How a small helical binder sits on a DUF6504 domain

The target is a DUF6504 domain-containing protein from an Anaerolineae bacterium, and the sequence shown may be one domain of it. The binder is a 93-residue minibinder. Every structure and every verdict on binding here is a computer prediction; nothing has been tested at the bench.

Target sequence: MPTTIFQLITVELPVGAGHDALPAAFWWHGRRYEIAGYGRRWQDEDESWQHLLAQTRAGDTVELRRHGQTGEWQLARAWWQDAAV

Starting binder sequence: GELSPREIIEAFFEFLDENLDEIRSDADLERFFDRFADEIARRSGRISERQRRIIERLYGRILFLIPDAAELGRLLRENPEEIRRNLEEFLAQ

How does the starting design sit? Mostly on its third helix. Binder F64 lies in a pocket lined by target G37, Y38, G39, A54 and Q55. Nearby, binder Y59 and L63 rest against target W79, with Y59 also reaching target M1 and P2. Binder E56 touches M1 and W79, R53 touches D82 and A83, and R57 hydrogen-bonds to Q81. Binder R61 hydrogen-bonds to target Q55, and the backbone of binder G60 hydrogen-bonds to target T61. From helix 2, binder D26 forms a salt bridge with target R40; from helix 5, binder F90 touches target G59. So the target offers an oily patch (M1, P2, W79), a polar edge (Q55, Q81) and a positive charge (R40). The reference is always the best design so far, and each trial changes that design.

Q: Good or bad for binding: R57->G? In the reference, this helix 3 arginine lies along target Q81 and hydrogen-bonds to it.

A: Good, by prediction, and plainly so; G57 joins the reference. The glycine only grazes Q81, but binder R53 and F90 now both touch that residue. Perhaps the long charged side chain was taking up room that its neighbors use better.

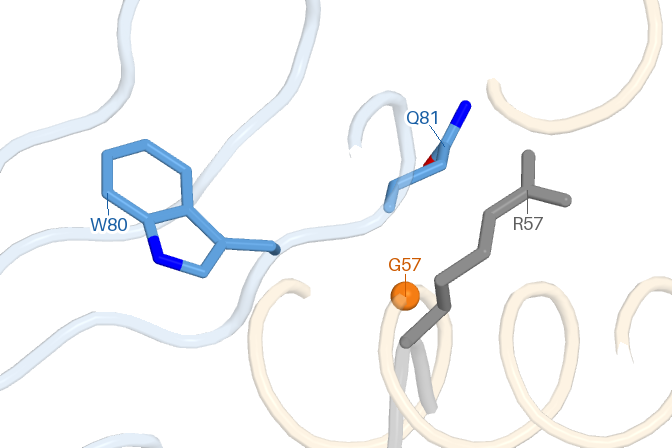
Binder R57->G beside target W80 and Q81, with the old side chain gray, the new residue orange and the target blue. Dashes in these pictures mark polar contacts in a single prediction; only those that persist from model to model count as bonds in the text.

Q: Relative to the reference, would E56->S together with F90->H be expected to raise or lower binding? E56, on helix 3, touches target M1 and W79; F90, on helix 5, touches G59 and Q81.

A: Raise it, most likely, and by a large margin; both mutations carry forward. The S56 side chain hydrogen-bonds to the backbone of target W80. The H90 side chain does the same to the backbone of G59, and also bonds to Q81. Binder I55 now touches M1. The likely gain is small or aromatic polar groups meeting polar partners, though the pair is not separated here.

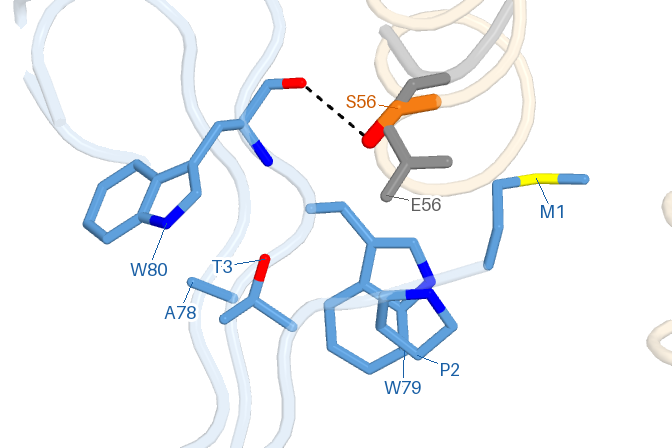
Binder E56->S near target M1, P2, T3, A78, W79 and W80.

Q: Weaker or stronger: the binder with S56->V, Y59->A and A69->L? S56 holds its hydrogen bond to the backbone of target W80, Y59 rests on W79, and A69, on helix 4, just meets R40.

A: Weaker, by a wide margin in the prediction, so the reference stands. V56 touches M1 and W79 but cannot make the serine's hydrogen bond; A59 hardly reaches W79, and L69 has no lasting contact. The backbone bond from binder I66 to target R40 also goes, while a new salt bridge from binder E30 to target R77 does not make up for it. Losing the tyrosine's aromatic surface is a likely cause, but three mutations share the blame.

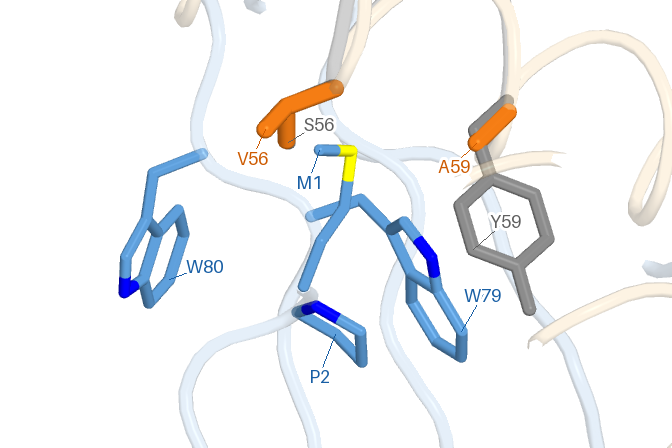
Binder S56->V and Y59->A near target M1, P2, W79 and W80.

Q: How is predicted binding affected by R53->Y? This helix 3 arginine lies against target Q81, D82 and A83.

A: It isn't, really; the model sees about the same binding, and R53 stays in the reference. Y53 keeps all three contacts and adds W80, while binder Y59 gains P2. An aromatic ring seems able to cover this edge about as well as a charged chain.

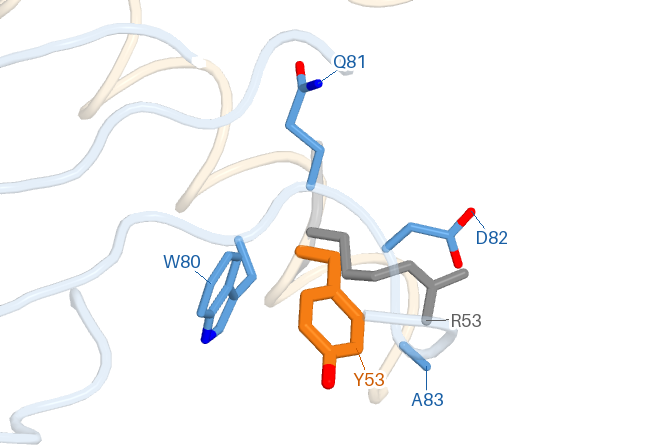
Binder R53->Y near target W80, Q81, D82 and A83.

Q: What does A37->L with R61->V do to the binder's expected affinity for the target? A37, on helix 2, just meets target M1; R61, on helix 3, hydrogen-bonds to Q55.

A: Nothing meaningful; predicted affinity holds steady, and the reference is unchanged. L37 now rests on M1, while V61 only skims Q55 and T61 and has no side-chain group to hydrogen-bond. A small oily gain may be offsetting a small polar loss.

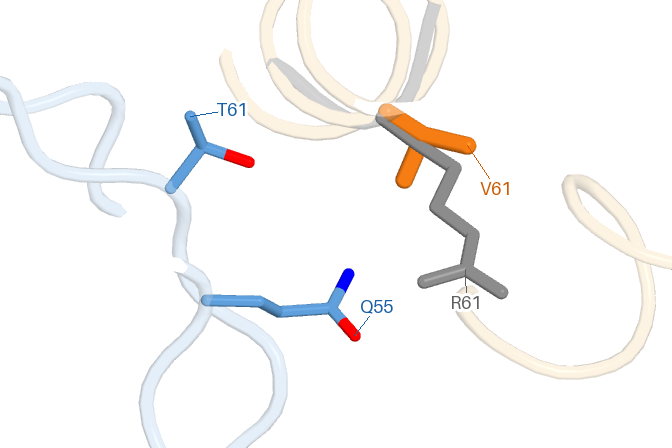
Binder R61->V near target Q55 and T61.

Q: Good or bad for binding: Y59->A and L63->A? Both old side chains, on helix 3, rest against target W79.

A: Bad, and the predicted drop is large; neither is kept. A59 hardly meets W79, and A63 only brushes R40 and L53. The binder I66 backbone bond to R40 is lost too, though E30 gains a salt bridge with target R77. Two small alanines probably leave the tryptophan too little oily surface to lie against.

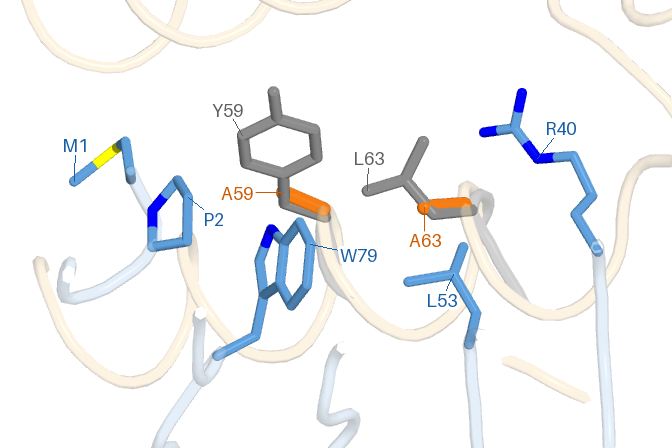
Binder Y59->A and L63->A near target M1, P2, R40, L53 and W79.

Q: Relative to the reference, would A37->D with R61->Y be expected to raise or lower binding? A37 just meets target M1, and R61 hydrogen-bonds to Q55.

A: Lower it, most likely, and by a lot; the reference stands. D37 and binder R52 both touch M1, but Y61 only skims T61, its bond to Q55 is gone, and binder Y59 loses W79. An acid beside oily M1 is a poor match in polarity, though the pair leaves the cause open.

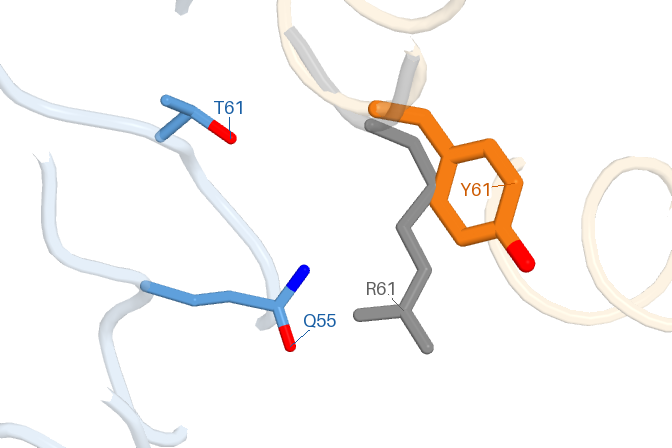
Binder R61->Y near target Q55 and T61.

Q: Weaker or stronger: the binder with G60->I? The backbone of this helix 3 glycine hydrogen-bonds to target T61.

A: Weaker, with a large predicted loss, and G60 remains. The model no longer settles on a dependable binding arrangement, so there are no new contacts to read. Glycine has no side chain, and a bulky isoleucine probably doesn't fit so close to the target.

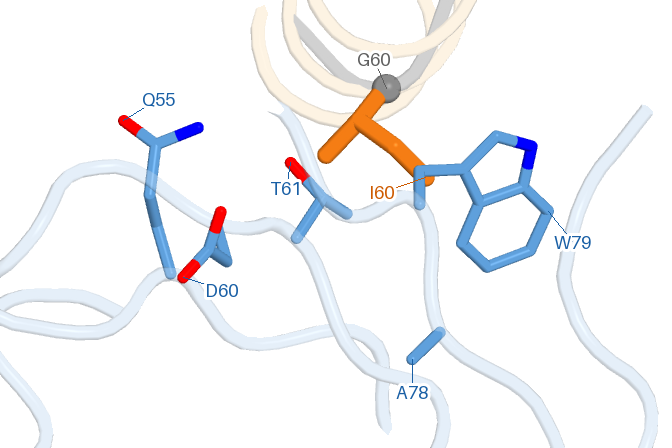
Binder G60->I, laid onto the earlier design's pose, near target Q55, D60, T61, A78 and W79.

Q: How is predicted binding affected by D34->M with Y59->K? D34, on helix 2, just meets target M1; Y59 rests against W79.

A: Negatively, and strongly; both are dropped. Here too the model finds no arrangement it trusts. Swapping an aromatic ring for a charged chain in an oily patch is a likely part of the trouble, but D34->M came along with it.

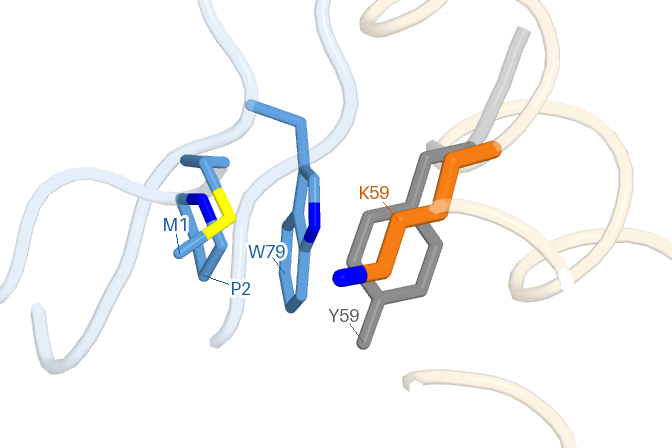
Binder Y59->K near target M1, P2 and W79.

Q: What does the trio D26->E, Y59->M and A69->K do to the binder's expected affinity? D26 forms a salt bridge with target R40, Y59 rests on W79, and A69 just meets R40.

A: Lowers it, plainly, so the reference holds. E26 only grazes R40 and R77, M59 still lies on W79, and K69 now lies against R40. H90 also loses its bond to the backbone of G59. The weakened charge pairing at R40 may matter most, but the trio can't be split.

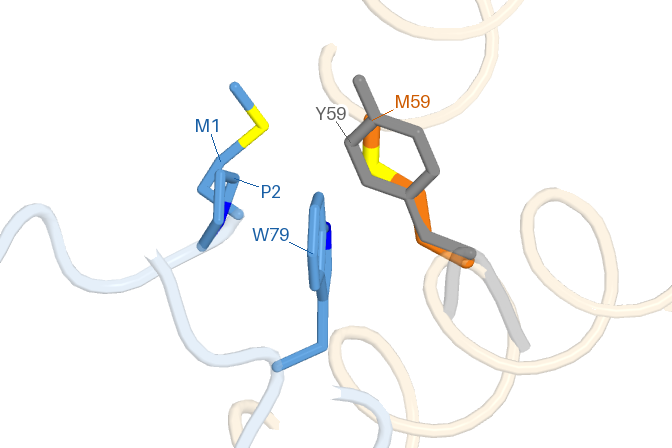
Binder Y59->M near target M1, P2 and W79.

Q: Good or bad for binding: D17->G and D21->E? Both aspartates are on helix 1, and neither has a lasting contact with the target.

A: Neither good nor bad, the model says, and the reference is kept. The new residues don't touch the target either, which probably explains the flat result.

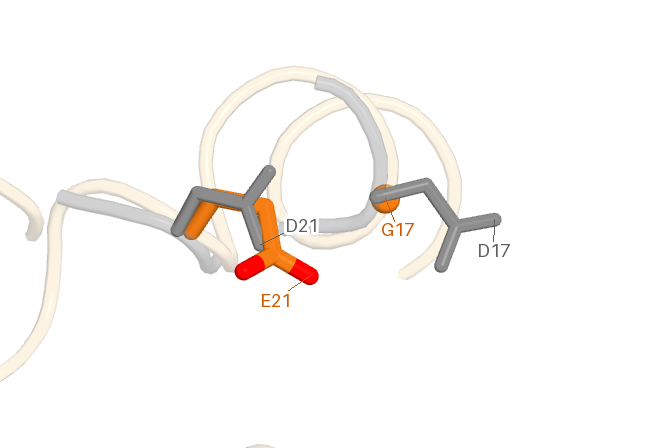
Binder D17->G and D21->E on helix 1, with no target residue close enough to draw.

Q: Relative to the reference, would R53->F, G60->N and I66->D be expected to raise or lower binding? R53 touches target Q81, D82 and A83; the backbones of G60 and I66 hydrogen-bond to T61 and R40.

A: Lower it, most likely, and by a lot; none is kept. The predicted complex is not dependable enough to read contacts from. Position 60 again gains a side chain where glycine had none, a plausible cause, but not one this trio can prove.

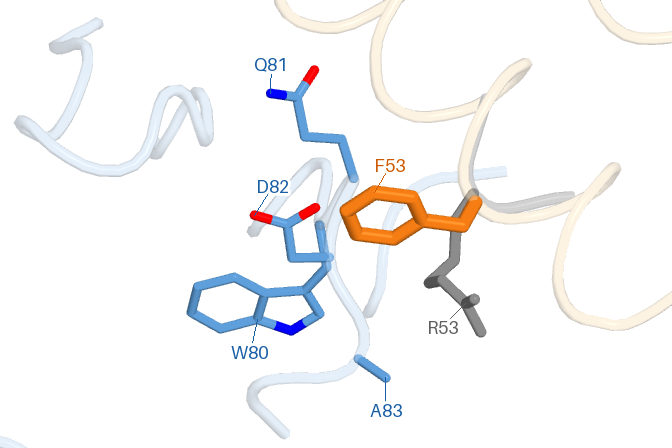
Binder R53->F, laid onto the earlier design's pose, near target W80, Q81, D82 and A83.

Q: Weaker or stronger: the binder with I66->E? This loop isoleucine hydrogen-bonds to target R40 through its backbone.

A: Weaker, by a large predicted margin, and I66 stays. E66 has no lasting contact with the target, despite an acid's natural attraction to arginine; only neighboring binder P67 now touches R40. Losing the backbone bond is the likely cost.

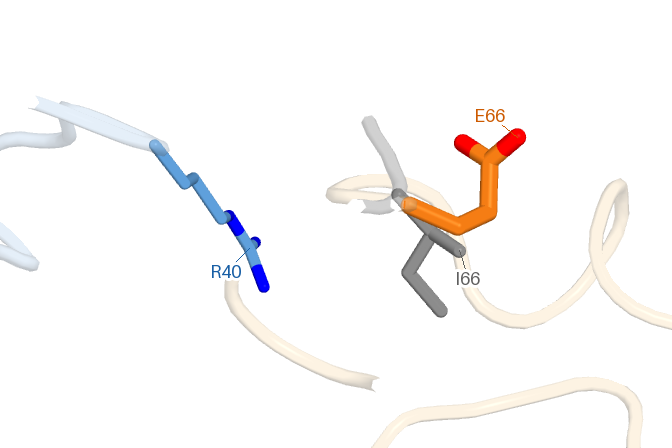
Binder I66->E near target R40.

Q: How is predicted binding affected by R53->Y, S56->T and R61->Q together? R53 touches target Q81, D82 and A83; S56 hydrogen-bonds to the backbone of W80; R61 hydrogen-bonds to Q55.

A: Positively, and plainly; all three join the reference. Y53 spans W80, Q81, D82 and A83, T56 rests on W79, Q61 keeps the hydrogen bond to Q55, and binder Y59 gains P2. A neutral glutamine seems to do the arginine's polar job. R53->Y alone made no real difference, so the gain needs something more than that mutation.

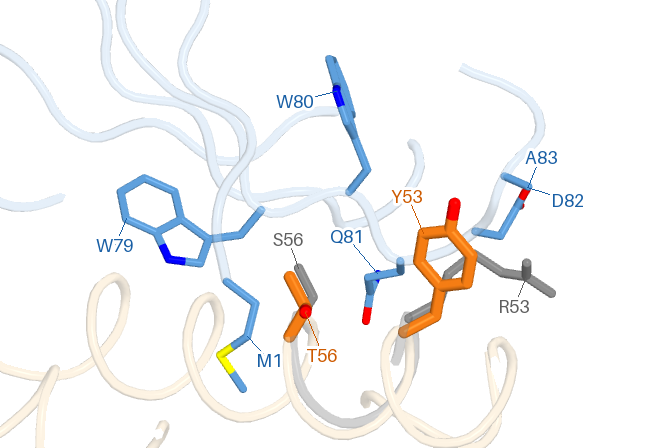
Binder R53->Y and S56->T near target M1, W79, W80, Q81, D82 and A83.

Q: What does L63->Q do to the binder's expected affinity? L63 rests against target W79.

A: Lowers it, plainly, and L63 stays. Q63 still touches W79, so contact alone isn't enough; a polar chain probably suits the tryptophan's oily face less well.

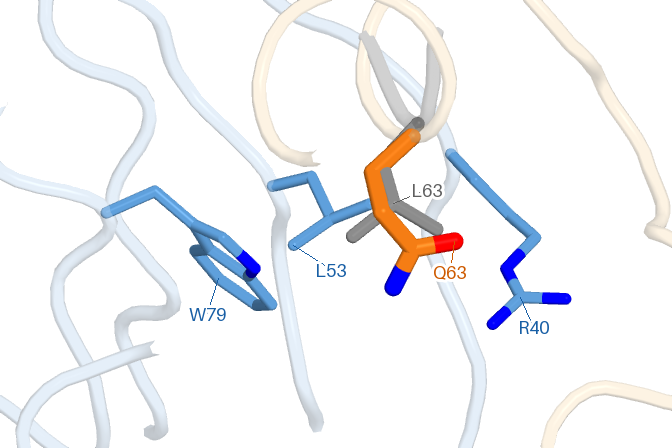
Binder L63->Q near target R40, L53 and W79.

Q: Good or bad for binding: F33->H with T56->V? F33, on helix 2, rests on target M1, and T56 on W79.

A: Bad, with a large predicted loss; the reference stands. H33 only grazes M1, V56 still touches W79, and binder Y59 loses P2. A more polar ring probably suits oily M1 less, though the valine may share the blame.

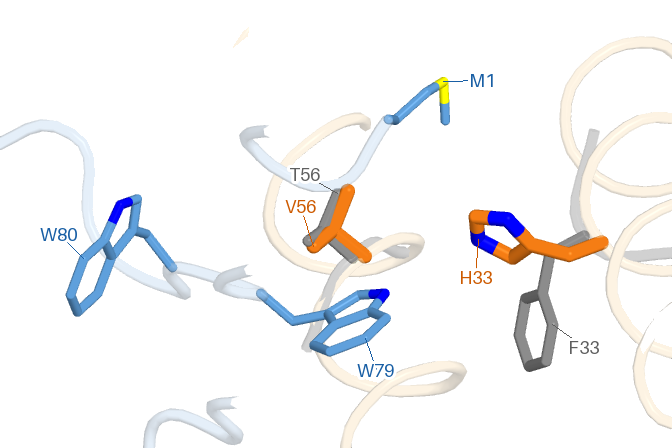
Binder F33->H and T56->V near target M1, W79 and W80.

Q: Relative to the reference, would D26->F with Y59->F be expected to raise or lower binding? D26 forms a salt bridge with target R40; Y59 touches P2 and W79.

A: Lower it, most likely, by a plain margin, and neither is kept. F26 lies on R40 without a charge to pair with it. F59 touches M1, P2 and W79, and E30 gains a salt bridge with target R77. Since position 59 loses no contact, the missing charge at 26 is the likelier cause, but the two aren't tested apart.

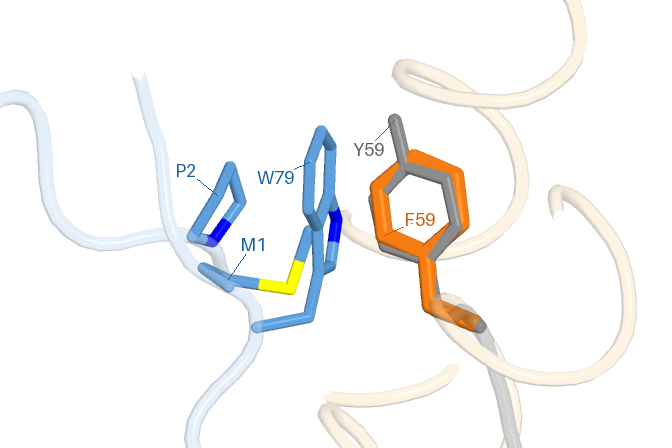
Binder Y59->F near target M1, P2 and W79.

The best design is therefore the one from the trial that brought in Y53, T56 and Q61, on top of G57, S56's replacement of glutamate and H90. It is predicted to bind far better than the starting design, with a confidently modelled interface.

Final binder sequence: GELSPREIIEAFFEFLDENLDEIRSDADLERFFDRFADEIARRSGRISERQRYIITGLYGQILFLIPDAAELGRLLRENPEEIRRNLEEHLAQ

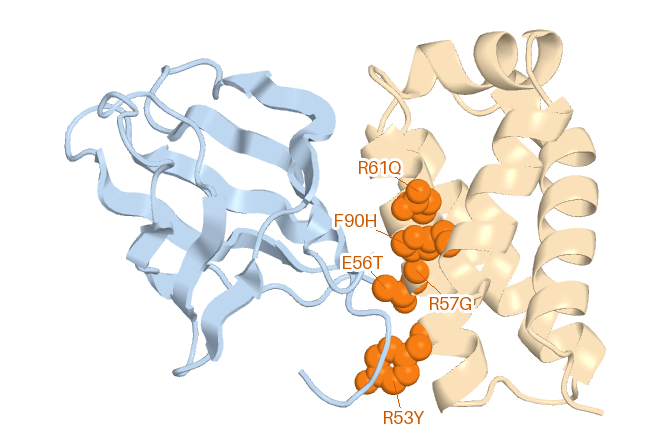
The whole final complex, with the target pale blue, the binder pale orange and the side chains that differ from the start shown as orange spheres.

What does this target want from a binder? The predictions favor an oily surface over target M1, P2 and W79. Leucine at binder position 63 has the clearest support, since glutamine alone weakens predicted binding there. Tyrosine at 59 looks best too: alanine, lysine, methionine and phenylalanine all came in losing combinations, though never alone. Phenylalanine at 33 probably helps, with the same doubt.

Close to the target, shape and backbone matter. Position 60 should stay glycine, as isoleucine alone is very costly, and 66 should stay isoleucine, as glutamate alone is too. Position 57 does better as glycine than as arginine.

Along the polar edge, the predictions favor modest, neutral groups: serine or threonine at 56, glutamine at 61 facing target Q55, and histidine at 90 facing G59 and Q81. These gains came in combinations, so each share is uncertain. At 56, valine appeared only in designs that lost badly, again with other mutations. Tyrosine at 53 covers W80 through A83, but by itself matches arginine rather than beating it.

Opposite target R40, aspartate at 26 is the safest choice, since glutamate and phenylalanine both came with losses. What to avoid, then, is charge or polarity against W79, bulk at position 60, and any change that costs the backbone bonds to R40 and T61. Mutations far from the target, as on helix 1, are expected to do little.